Side-chain replacements in a minibinder against an acetyltransferase

The target is an acetyltransferase, shown here as the sequence: MKVYNVHHALYVGALRQARRQSELVAGATSKPEEMPRSHKYYVTDDFQSGFGVALDGTLVGLFSLVKGRGEDLVWDAVLHYGATKLDCFDGFLPEYYKRFGFVETERVPNWTEGEPDVVFMSL

The starting minibinder has the sequence: MLSDEELFRRFLAYYIREERRKRAAGRPPSPEFILLIKNLERGEESMRYFRDYFLEKYRENPEAIRRAA

Co-folded model of the target and the binder:
Amino acid sequence: MKVYNVHHALYVGALRQARRQSELVAGATSKPEEMPRSHKYYVTDDFQSGFGVALDGTLVGLFSLVKGRGEDLVWDAVLHYGATKLDCFDGFLPEYYKRFGFVETERVPNWTEGEPDVVFMSL
Amino acid sequence: MLSDEELFRRFLAYYIREERRKRAAGRPPSPEFILLIKNLERGEESMRYFRDYFLEKYRENPEAIRRAA
Repeated sequence: MKVYNVHHALYVGALRQARRQSELVAGATSKPEEMPRSHKYYVTDDFQSGFGVALDGTLVGLFSLVKGRGEDLVWDAVLHYGATKLDCFDGFLPEYYKRFGFVETERVPNWTEGEPDVVFMSL
Repeated sequence: MLSDEELFRRFLAYYIREERRKRAAGRPPSPEFILLIKNLERGEESMRYFRDYFLEKYRENPEAIRRAA
């Protein structure tokens, strides 16, 4: 599986379609209009998966419509595209990310009462 | 005002012409062009991913896009 470093607008186009097709993707990713132009963005050639990496190494916007692809995408981001940290909502994701060597570094309450904490993780 | 379909057709014509110019100048194809070609081979539905990208290119250089028709 190969990823392409693409213009922000092309990544946003892929993310928009993925969010339309999957409630899980929509619930786990920021809205396309909130994705900063300063990040580097990557998509697979089928536009079914992608991610971004902020200048500071934060992995963002990871999505996949293809089951089982997420592990390879995280490894690819970490090994080849400079990902060193991330944040996610509490739930199953913090445990999922531990398998790649990420450890929790900080936890803050959600800005919306009753929603999951925001968990920061770093290699 | 151009329809979305006509706008995309003009962007496609412009984008292909610009990439041919780059190739003639010895420059490698952009990742976006590589993905465009791969997705054209897969059919028209793939063009939905390029809408925002083509709109941004239009805003950057509307005269070049209008002339591509």

All structures and binding changes described here are computed predictions, not measurements.

The first mutant carries Glu32→Phe in the binder's second helix. In silico, this replacement should greatly lower affinity for the target. Glu32 hydrogen-bonds to the backbone of the target's His7 and rests against both that residue and target Leu10. With phenylalanine, the binder has no reliable placement. The ring cannot form the hydrogen bond, which may explain the loss. The starting design remains the running best.

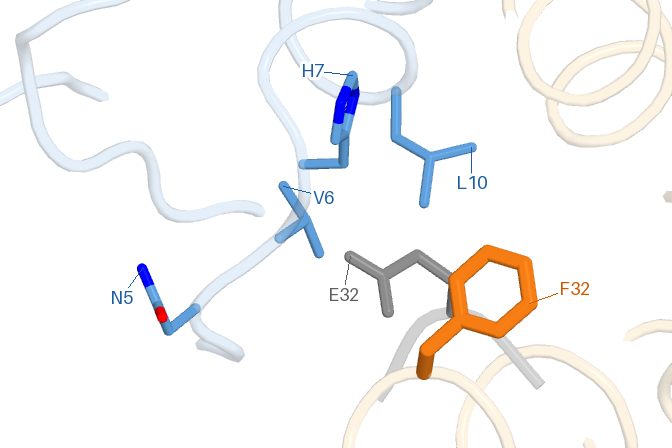
Glu32→Phe near target Asn5, Val6, His7 and Leu10, with the old side chain gray, the new one orange and the target's residues blue. Dashes in these pictures mark polar contacts in a single prediction; a bond that most other predictions lack is treated as absent in the text.

The next mutant combines Lys38→Phe in the second helix with Tyr49→Ala in the third. Its complex with the target is predicted to be far looser than with the running best. Lys38 forms a salt bridge with target Asp45, while Tyr49 lies against target Gln17 and Phe47 and hydrogen-bonds to target Gln48. Without that charge and that ring, no dependable bound arrangement emerges. Either replacement could be responsible, and both are dropped.

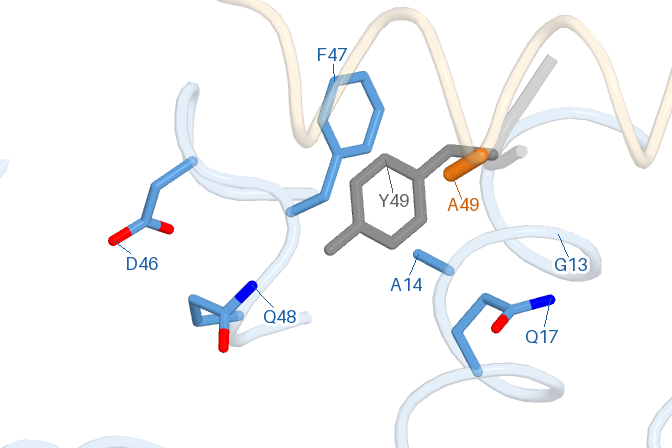
Tyr49→Ala, laid onto the earlier design's pose, near target Gln17, Phe47 and Gln48.

Following Pro31→Gln in the second helix, the target is expected to be bound about as well as by the running best. Proline touches target Tyr4, and the longer glutamine reaches target Asn5 as well. An added contact evidently need not bring an advantage, and Pro31 stays.

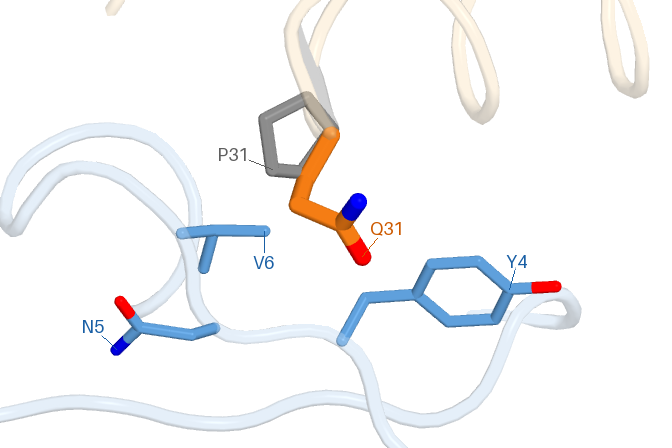
Pro31→Gln beside target Tyr4, Asn5 and Val6.

In silico, Arg48→Pro in the third helix should raise affinity for the target. Arginine leans against target Gln17. Proline keeps that contact, and the binder's backbone at this position now hydrogen-bonds to the same glutamine. Because its ring restricts backbone rotation, proline can suit the beginning of a helix, and here it may hold the chain in a shape that favors the new bond. This mutant becomes the running best.

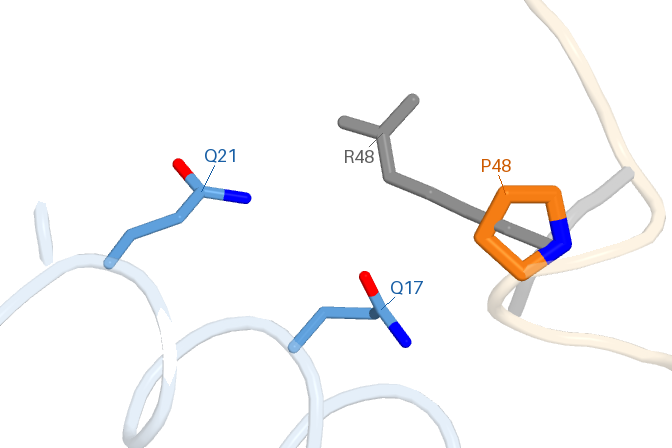
Arg48→Pro beside target Gln17 and Gln21.

The complex formed by the target and the binder bearing Leu7→Arg in the first helix and Glu44→Arg in the loop before the third is predicted to be looser than with the running best. Binder position 7 has no stable target contact before or after, whereas Arg44 gains a salt bridge to target Asp45. Elsewhere in the binder, Arg42 trades its hydrogen bond to that aspartate's backbone for a salt bridge, Tyr53 gains contact with target Leu10, and Pro31 and Glu32 lose their packing against target Tyr4 and His7, respectively. Perhaps a charge in place of Leu7 disturbs the binder's own fold, but the two effects cannot be separated. Neither replacement is kept.

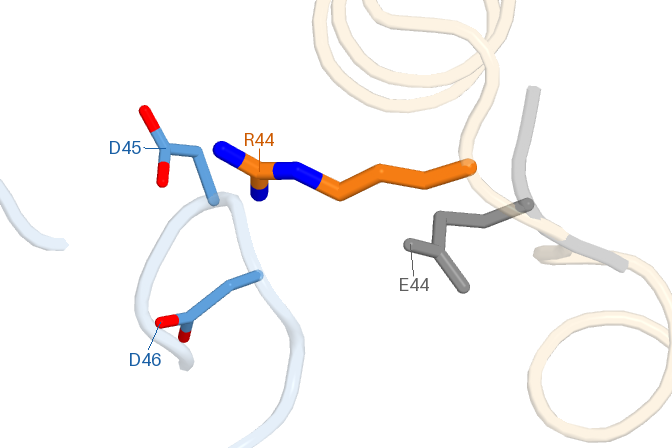
Glu44→Arg near target Asp45 and Asp46.

Following Glu44→Arg and Glu45→Asp, both in that loop, the target is expected to be bound better than by the running best. Neither glutamate has a stable target contact. The new Arg44 only grazes target Asp45 and Asp46, and the binder's own Asp45 still has no steady partner. Contacts around target Asp45 rearrange: binder Asn39 gains a hydrogen bond to its backbone, binder Arg42 exchanges such a bond for a salt bridge, and binder Lys38 loses its packing and salt bridge. A less negative loop plausibly suits this acidic patch, although neither replacement can take the credit alone. Both join Pro48 in the running best.

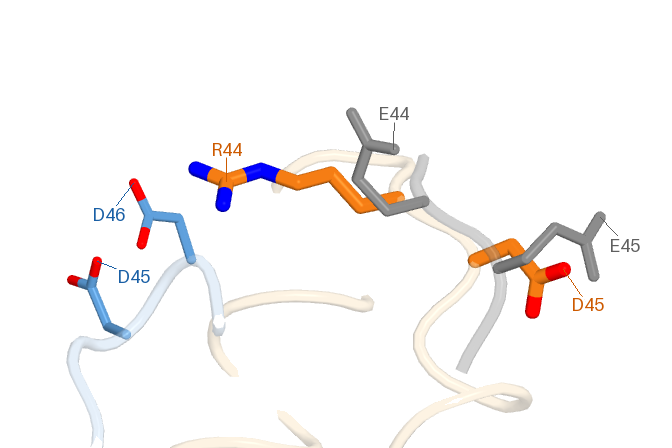
Glu44→Arg and Glu45→Asp near target Asp45 and Asp46.

In silico, Asn39→Asp in the second helix together with Phe50→Met in the third should sharply lower affinity. Asn39 hydrogen-bonds to the backbone of target Asp45 and sits against target Phe47, but aspartate only brushes them. It lacks the amide's hydrogen-bond donor and brings negative charge toward an acidic loop, which may be costly. Met50 keeps the phenylalanine's contacts with target Leu10 and Phe47, though that does not prove it harmless. Binder Tyr49 loses its contacts with target Ala14 and Gln48, while binder Lys38 and Arg42 regain interactions with target Asp45. The pair is discarded.

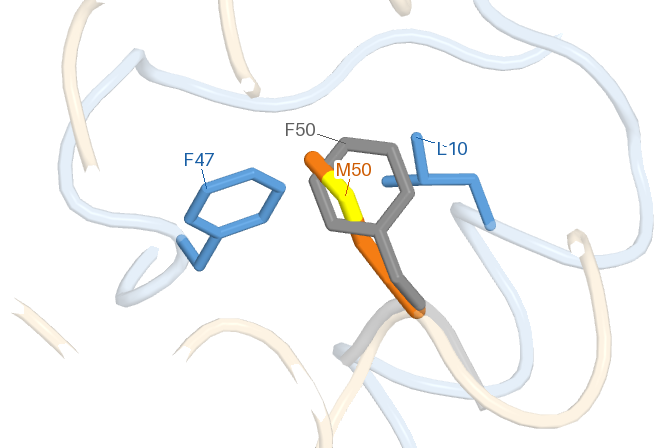
Phe50→Met beside target Leu10 and Phe47.

The binder bearing Arg44→Glu, a reversal in the loop, and Phe50→Asp is predicted to form a much looser complex than the running best does. Arg44 only skims the target's aspartates, but Phe50 makes hydrophobic contact with target Leu10 and Phe47. The mutant cannot be placed on the target with confidence. Burying a carboxylate against those nonpolar side chains is probably unfavorable, and the restored glutamate may add repulsion. The running best keeps Arg44 and Phe50.

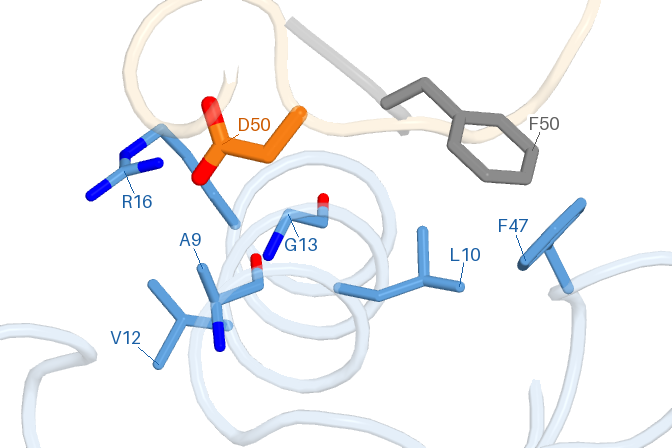
Phe50→Asp, laid onto the earlier design's pose, near target Leu10, Gly13 and Phe47.

Following Tyr49→Ala and Lys57→Leu, both in the third helix, the target is expected to be bound far worse than by the running best. Binder position 57 hardly reaches target His7 with either side chain. Tyr49 spans target Ala14, Gln17, Phe47 and Gln48, whereas alanine meets only target Gly13 and Phe47. Binder Pro48 also loses its packing against target Gln17, and binder Leu35 shifts from target Phe47 to Val43. New hydrogen bonds from binder Arg42 and Arg44 to the target's backbone do not compensate. The missing ring is the likelier cause, though it is not tested alone, and neither replacement goes forward.

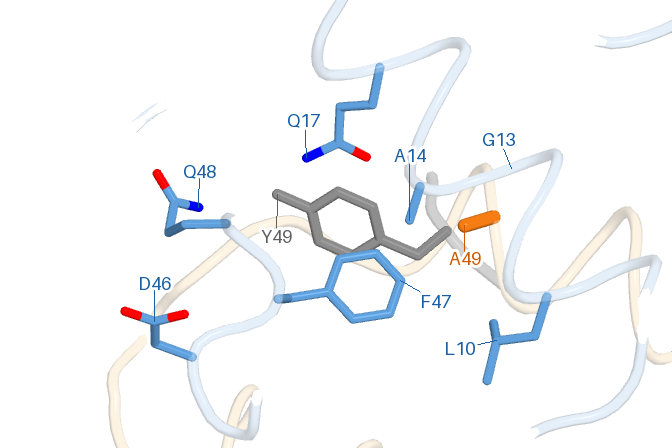
Tyr49→Ala among target Gly13, Ala14, Gln17, Phe47 and Gln48.

In silico, Lys38→Leu in the second helix should leave affinity about where it is. In the running best, this lysine has only glancing contact with target Tyr4 and Asp45, and leucine behaves likewise. With the earlier salt bridge already gone, there seems to be little to lose here. Lys38 is retained.

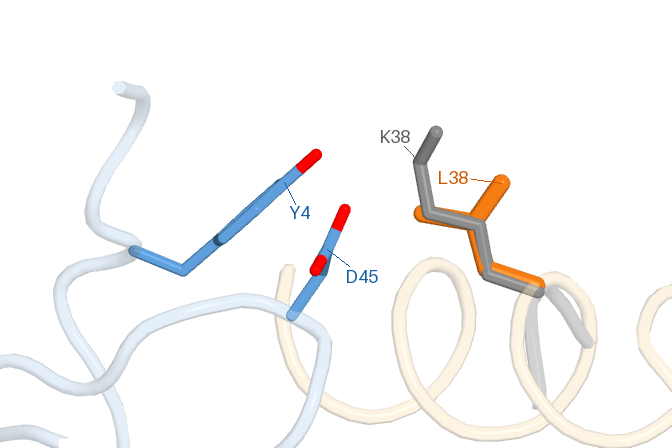
Lys38→Leu near target Tyr4 and Asp45.

With Arg42→Gln in the second helix and Tyr49→Phe in the third, the modelled complex is about as tight as with the running best. Gln42 gives up the salt bridge to target Asp45. Phe49, lacking the hydroxyl, gives up the hydrogen bond to target Gln48 but still covers target Ala14, Gln17 and Phe47. This suggests that both polar interactions are dispensable while the packing holds. The running best is unchanged.

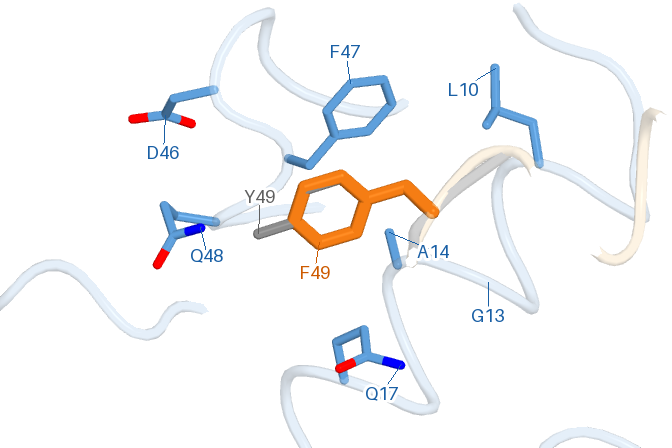
Tyr49→Phe among target Ala14, Gln17, Phe47 and Gln48.

Following Ser46→Pro in the loop before the third helix, the target is predicted to be bound worse than by the running best. Serine lightly touches target Phe47, and proline makes no lasting contact. So small a difference hardly explains the result. The loop may need serine's small polar side chain or its backbone freedom, and Ser46 stays.

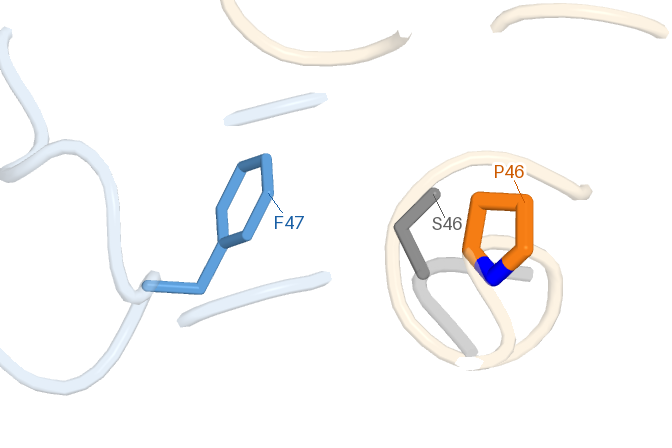
Ser46→Pro near target Phe47.

In silico, Tyr53→Lys in the third helix should lower affinity by a wide margin. The tyrosine lies across target His7, Ala9 and Leu10, and the lysine mutant finds no convincing position on the target. A flexible, charged chain is probably a poor substitute for a broad ring on this largely nonpolar surface. The replacement is rejected.

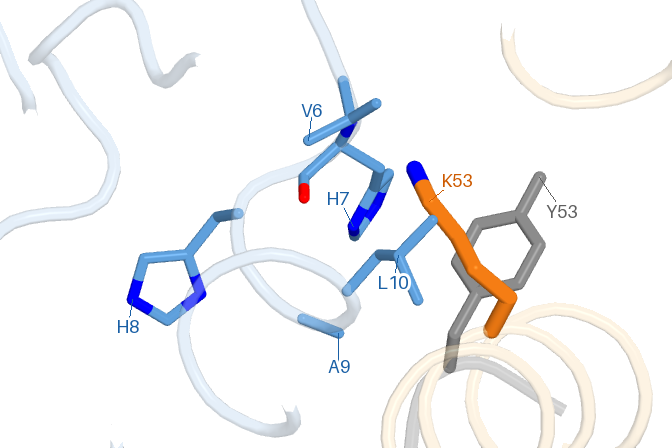
Tyr53→Lys, laid onto the earlier design's pose, near target His7, Ala9 and Leu10.

The complex formed by the target and the binder bearing Arg42→Lys and Tyr49→Gln is predicted to be about as tight as with the running best. Lys42 does not maintain the salt bridge to target Asp45, although binder Lys38 now rests against that residue. Gln49 loses the hydrogen bond to target Gln48, but preserves the packing against target Ala14, Gln17 and Phe47 and adds Gly13. Binder position 49 apparently can do without an aromatic ring if its side chain covers the same surface. Neither replacement is adopted.

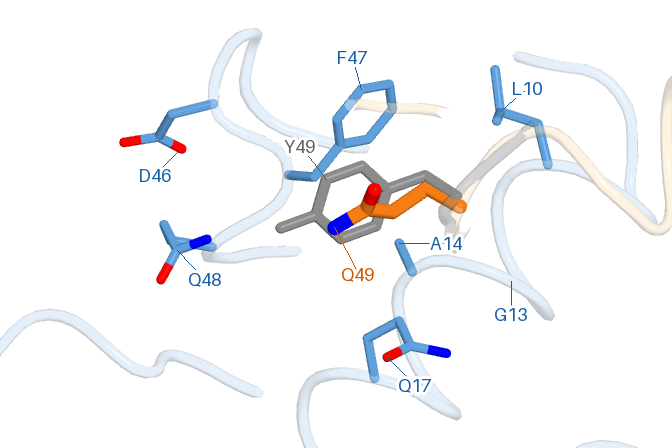
Tyr49→Gln among target Gly13, Ala14, Gln17 and Phe47.

Following Tyr49→Trp alone, the target is expected to be bound much worse than by the running best. Tryptophan still contacts target Ala14, Gln17 and Phe47. It loses the hydrogen bond to target Gln48, but so do phenylalanine and glutamine, so excess bulk is the more plausible explanation. Consistent with a shifted fit, binder Pro48 loses its packing against target Gln17, while binder Lys38 and Glu56 pick up contacts with target Asp45 and His7, respectively. Tyr49 remains.

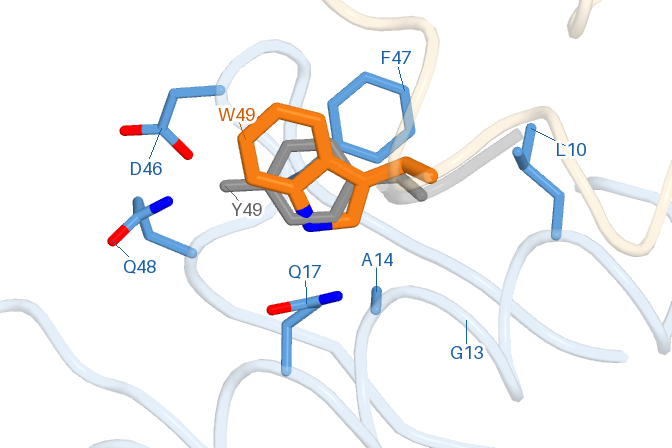
Tyr49→Trp among target Ala14, Gln17, Phe47 and Gln48.

In silico, Pro31→Phe with Glu32→Leu, neighbors in the second helix, should greatly lower affinity. Pro31 touches target Asn5 in the running best, and phenylalanine meets target Tyr4 instead. Leu32 loses the hydrogen bond to the backbone of target His7 and scarcely reaches target Leu10. Binder Lys38 and Arg42 regain interactions with target Asp45 without offsetting the damage. The earlier Glu32→Phe result points toward the missing glutamate, though Phe31 may contribute. Both are dropped.

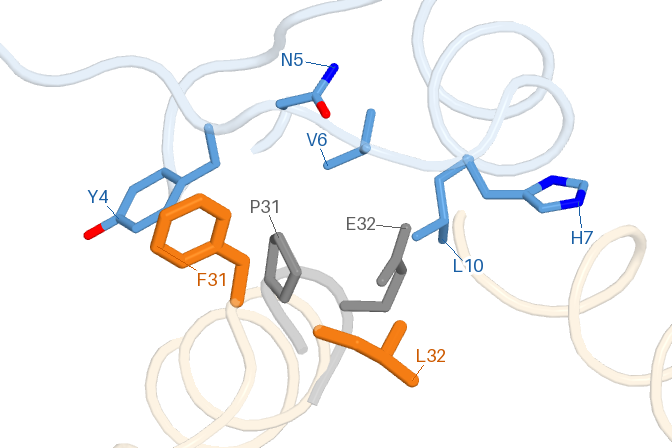
Pro31→Phe and Glu32→Leu near target Tyr4, Asn5, His7 and Leu10.

The binder bearing Glu32→Arg alone is predicted to form a far looser complex than the running best does. Again the hydrogen bond to target His7 disappears and contact with target Leu10 becomes marginal, and binder Tyr49 also slips off target Ala14. Arginine is long and polar, but like phenylalanine and leucine, its side chain cannot accept a hydrogen bond from a backbone NH. That ability seems to be what the position needs, and Glu32 is kept.

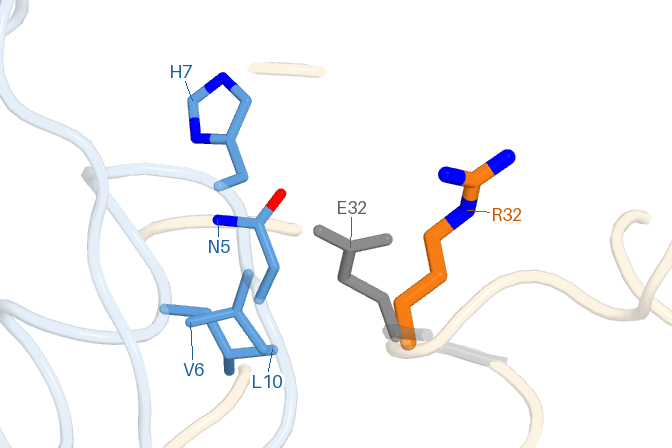
Glu32→Arg near target Asn5, Val6, His7 and Leu10.

Following Ser46→Asn in the loop and Asp52→Gln in the third helix, the target is expected to be bound worse than by the running best. Asn46 loses serine's light touch on target Phe47. Gln52 turns a salt bridge with target Arg16 into a hydrogen bond and adds contact with target Ala9. Binder Asn39 and Tyr49 also lose their hydrogen bonds to the target. The lost charge pair, the altered loop or both may be responsible, and neither replacement is kept.

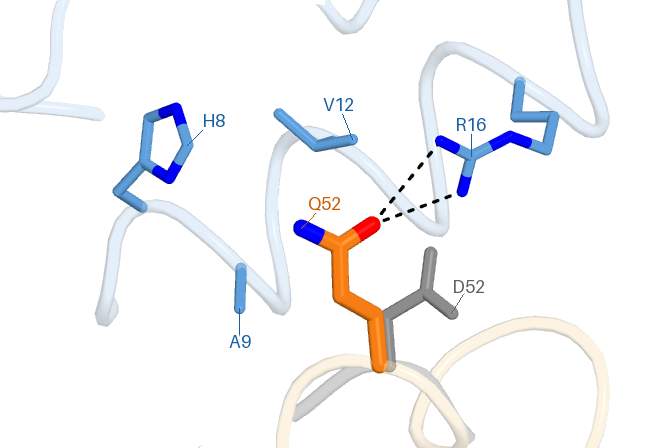
Asp52→Gln near target Ala9, Val12 and Arg16.

The best design overall carries Glu44→Arg, Glu45→Asp and Arg48→Pro. It is predicted to bind far better than the starting design, and its interface is modelled with confidence.

Its sequence is: MLSDEELFRRFLAYYIREERRKRAAGRPPSPEFILLIKNLERGRDSMPYFRDYFLEKYRENPEAIRRAA

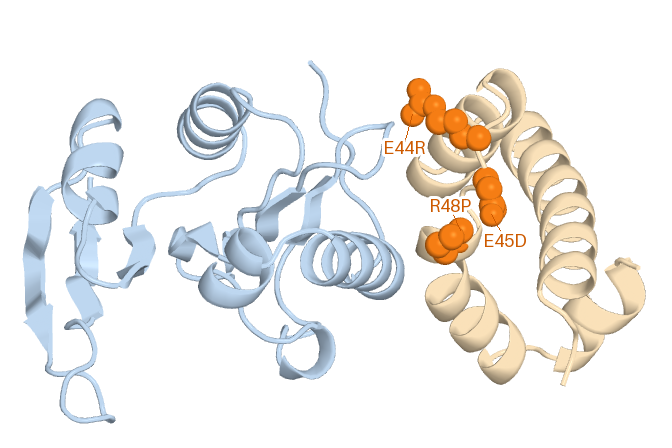
The whole final complex, with the target pale blue, the binder pale orange, and binder Arg44, Asp45 and Pro48 as orange spheres.

The predictions favor a binder that covers the target's Leu10 and Phe47 with nonpolar side chains and places polar partners around them. Binder Phe50 contacts both residues, and Tyr53 extends the cover over target His7 and Ala9. Binder Ile34 and Leu35, never varied, lie against target Tyr4. Binder position 49 appears to need a side chain that reaches target Ala14 and Gln17 without crowding, as tyrosine, phenylalanine and glutamine do.

Among the polar contacts, the predictions most clearly favor binder Glu32 as an acceptor for the backbone of target His7. Support for binder Asn39 at the backbone of target Asp45, for binder Asp52 opposite target Arg16, and for Arg44 with Asp45 in the binder's loop comes only from paired replacements. The salt bridge from binder Glu56 to target Arg37 is untested. Elsewhere in the binder, proline is favored at 48 and serine at 46, while positions 31, 38 and 42 tolerate some change. The predictions argue against replacing Glu32, putting charges in place of Phe50 or Tyr53, using alanine or tryptophan at 49, and introducing proline at 46.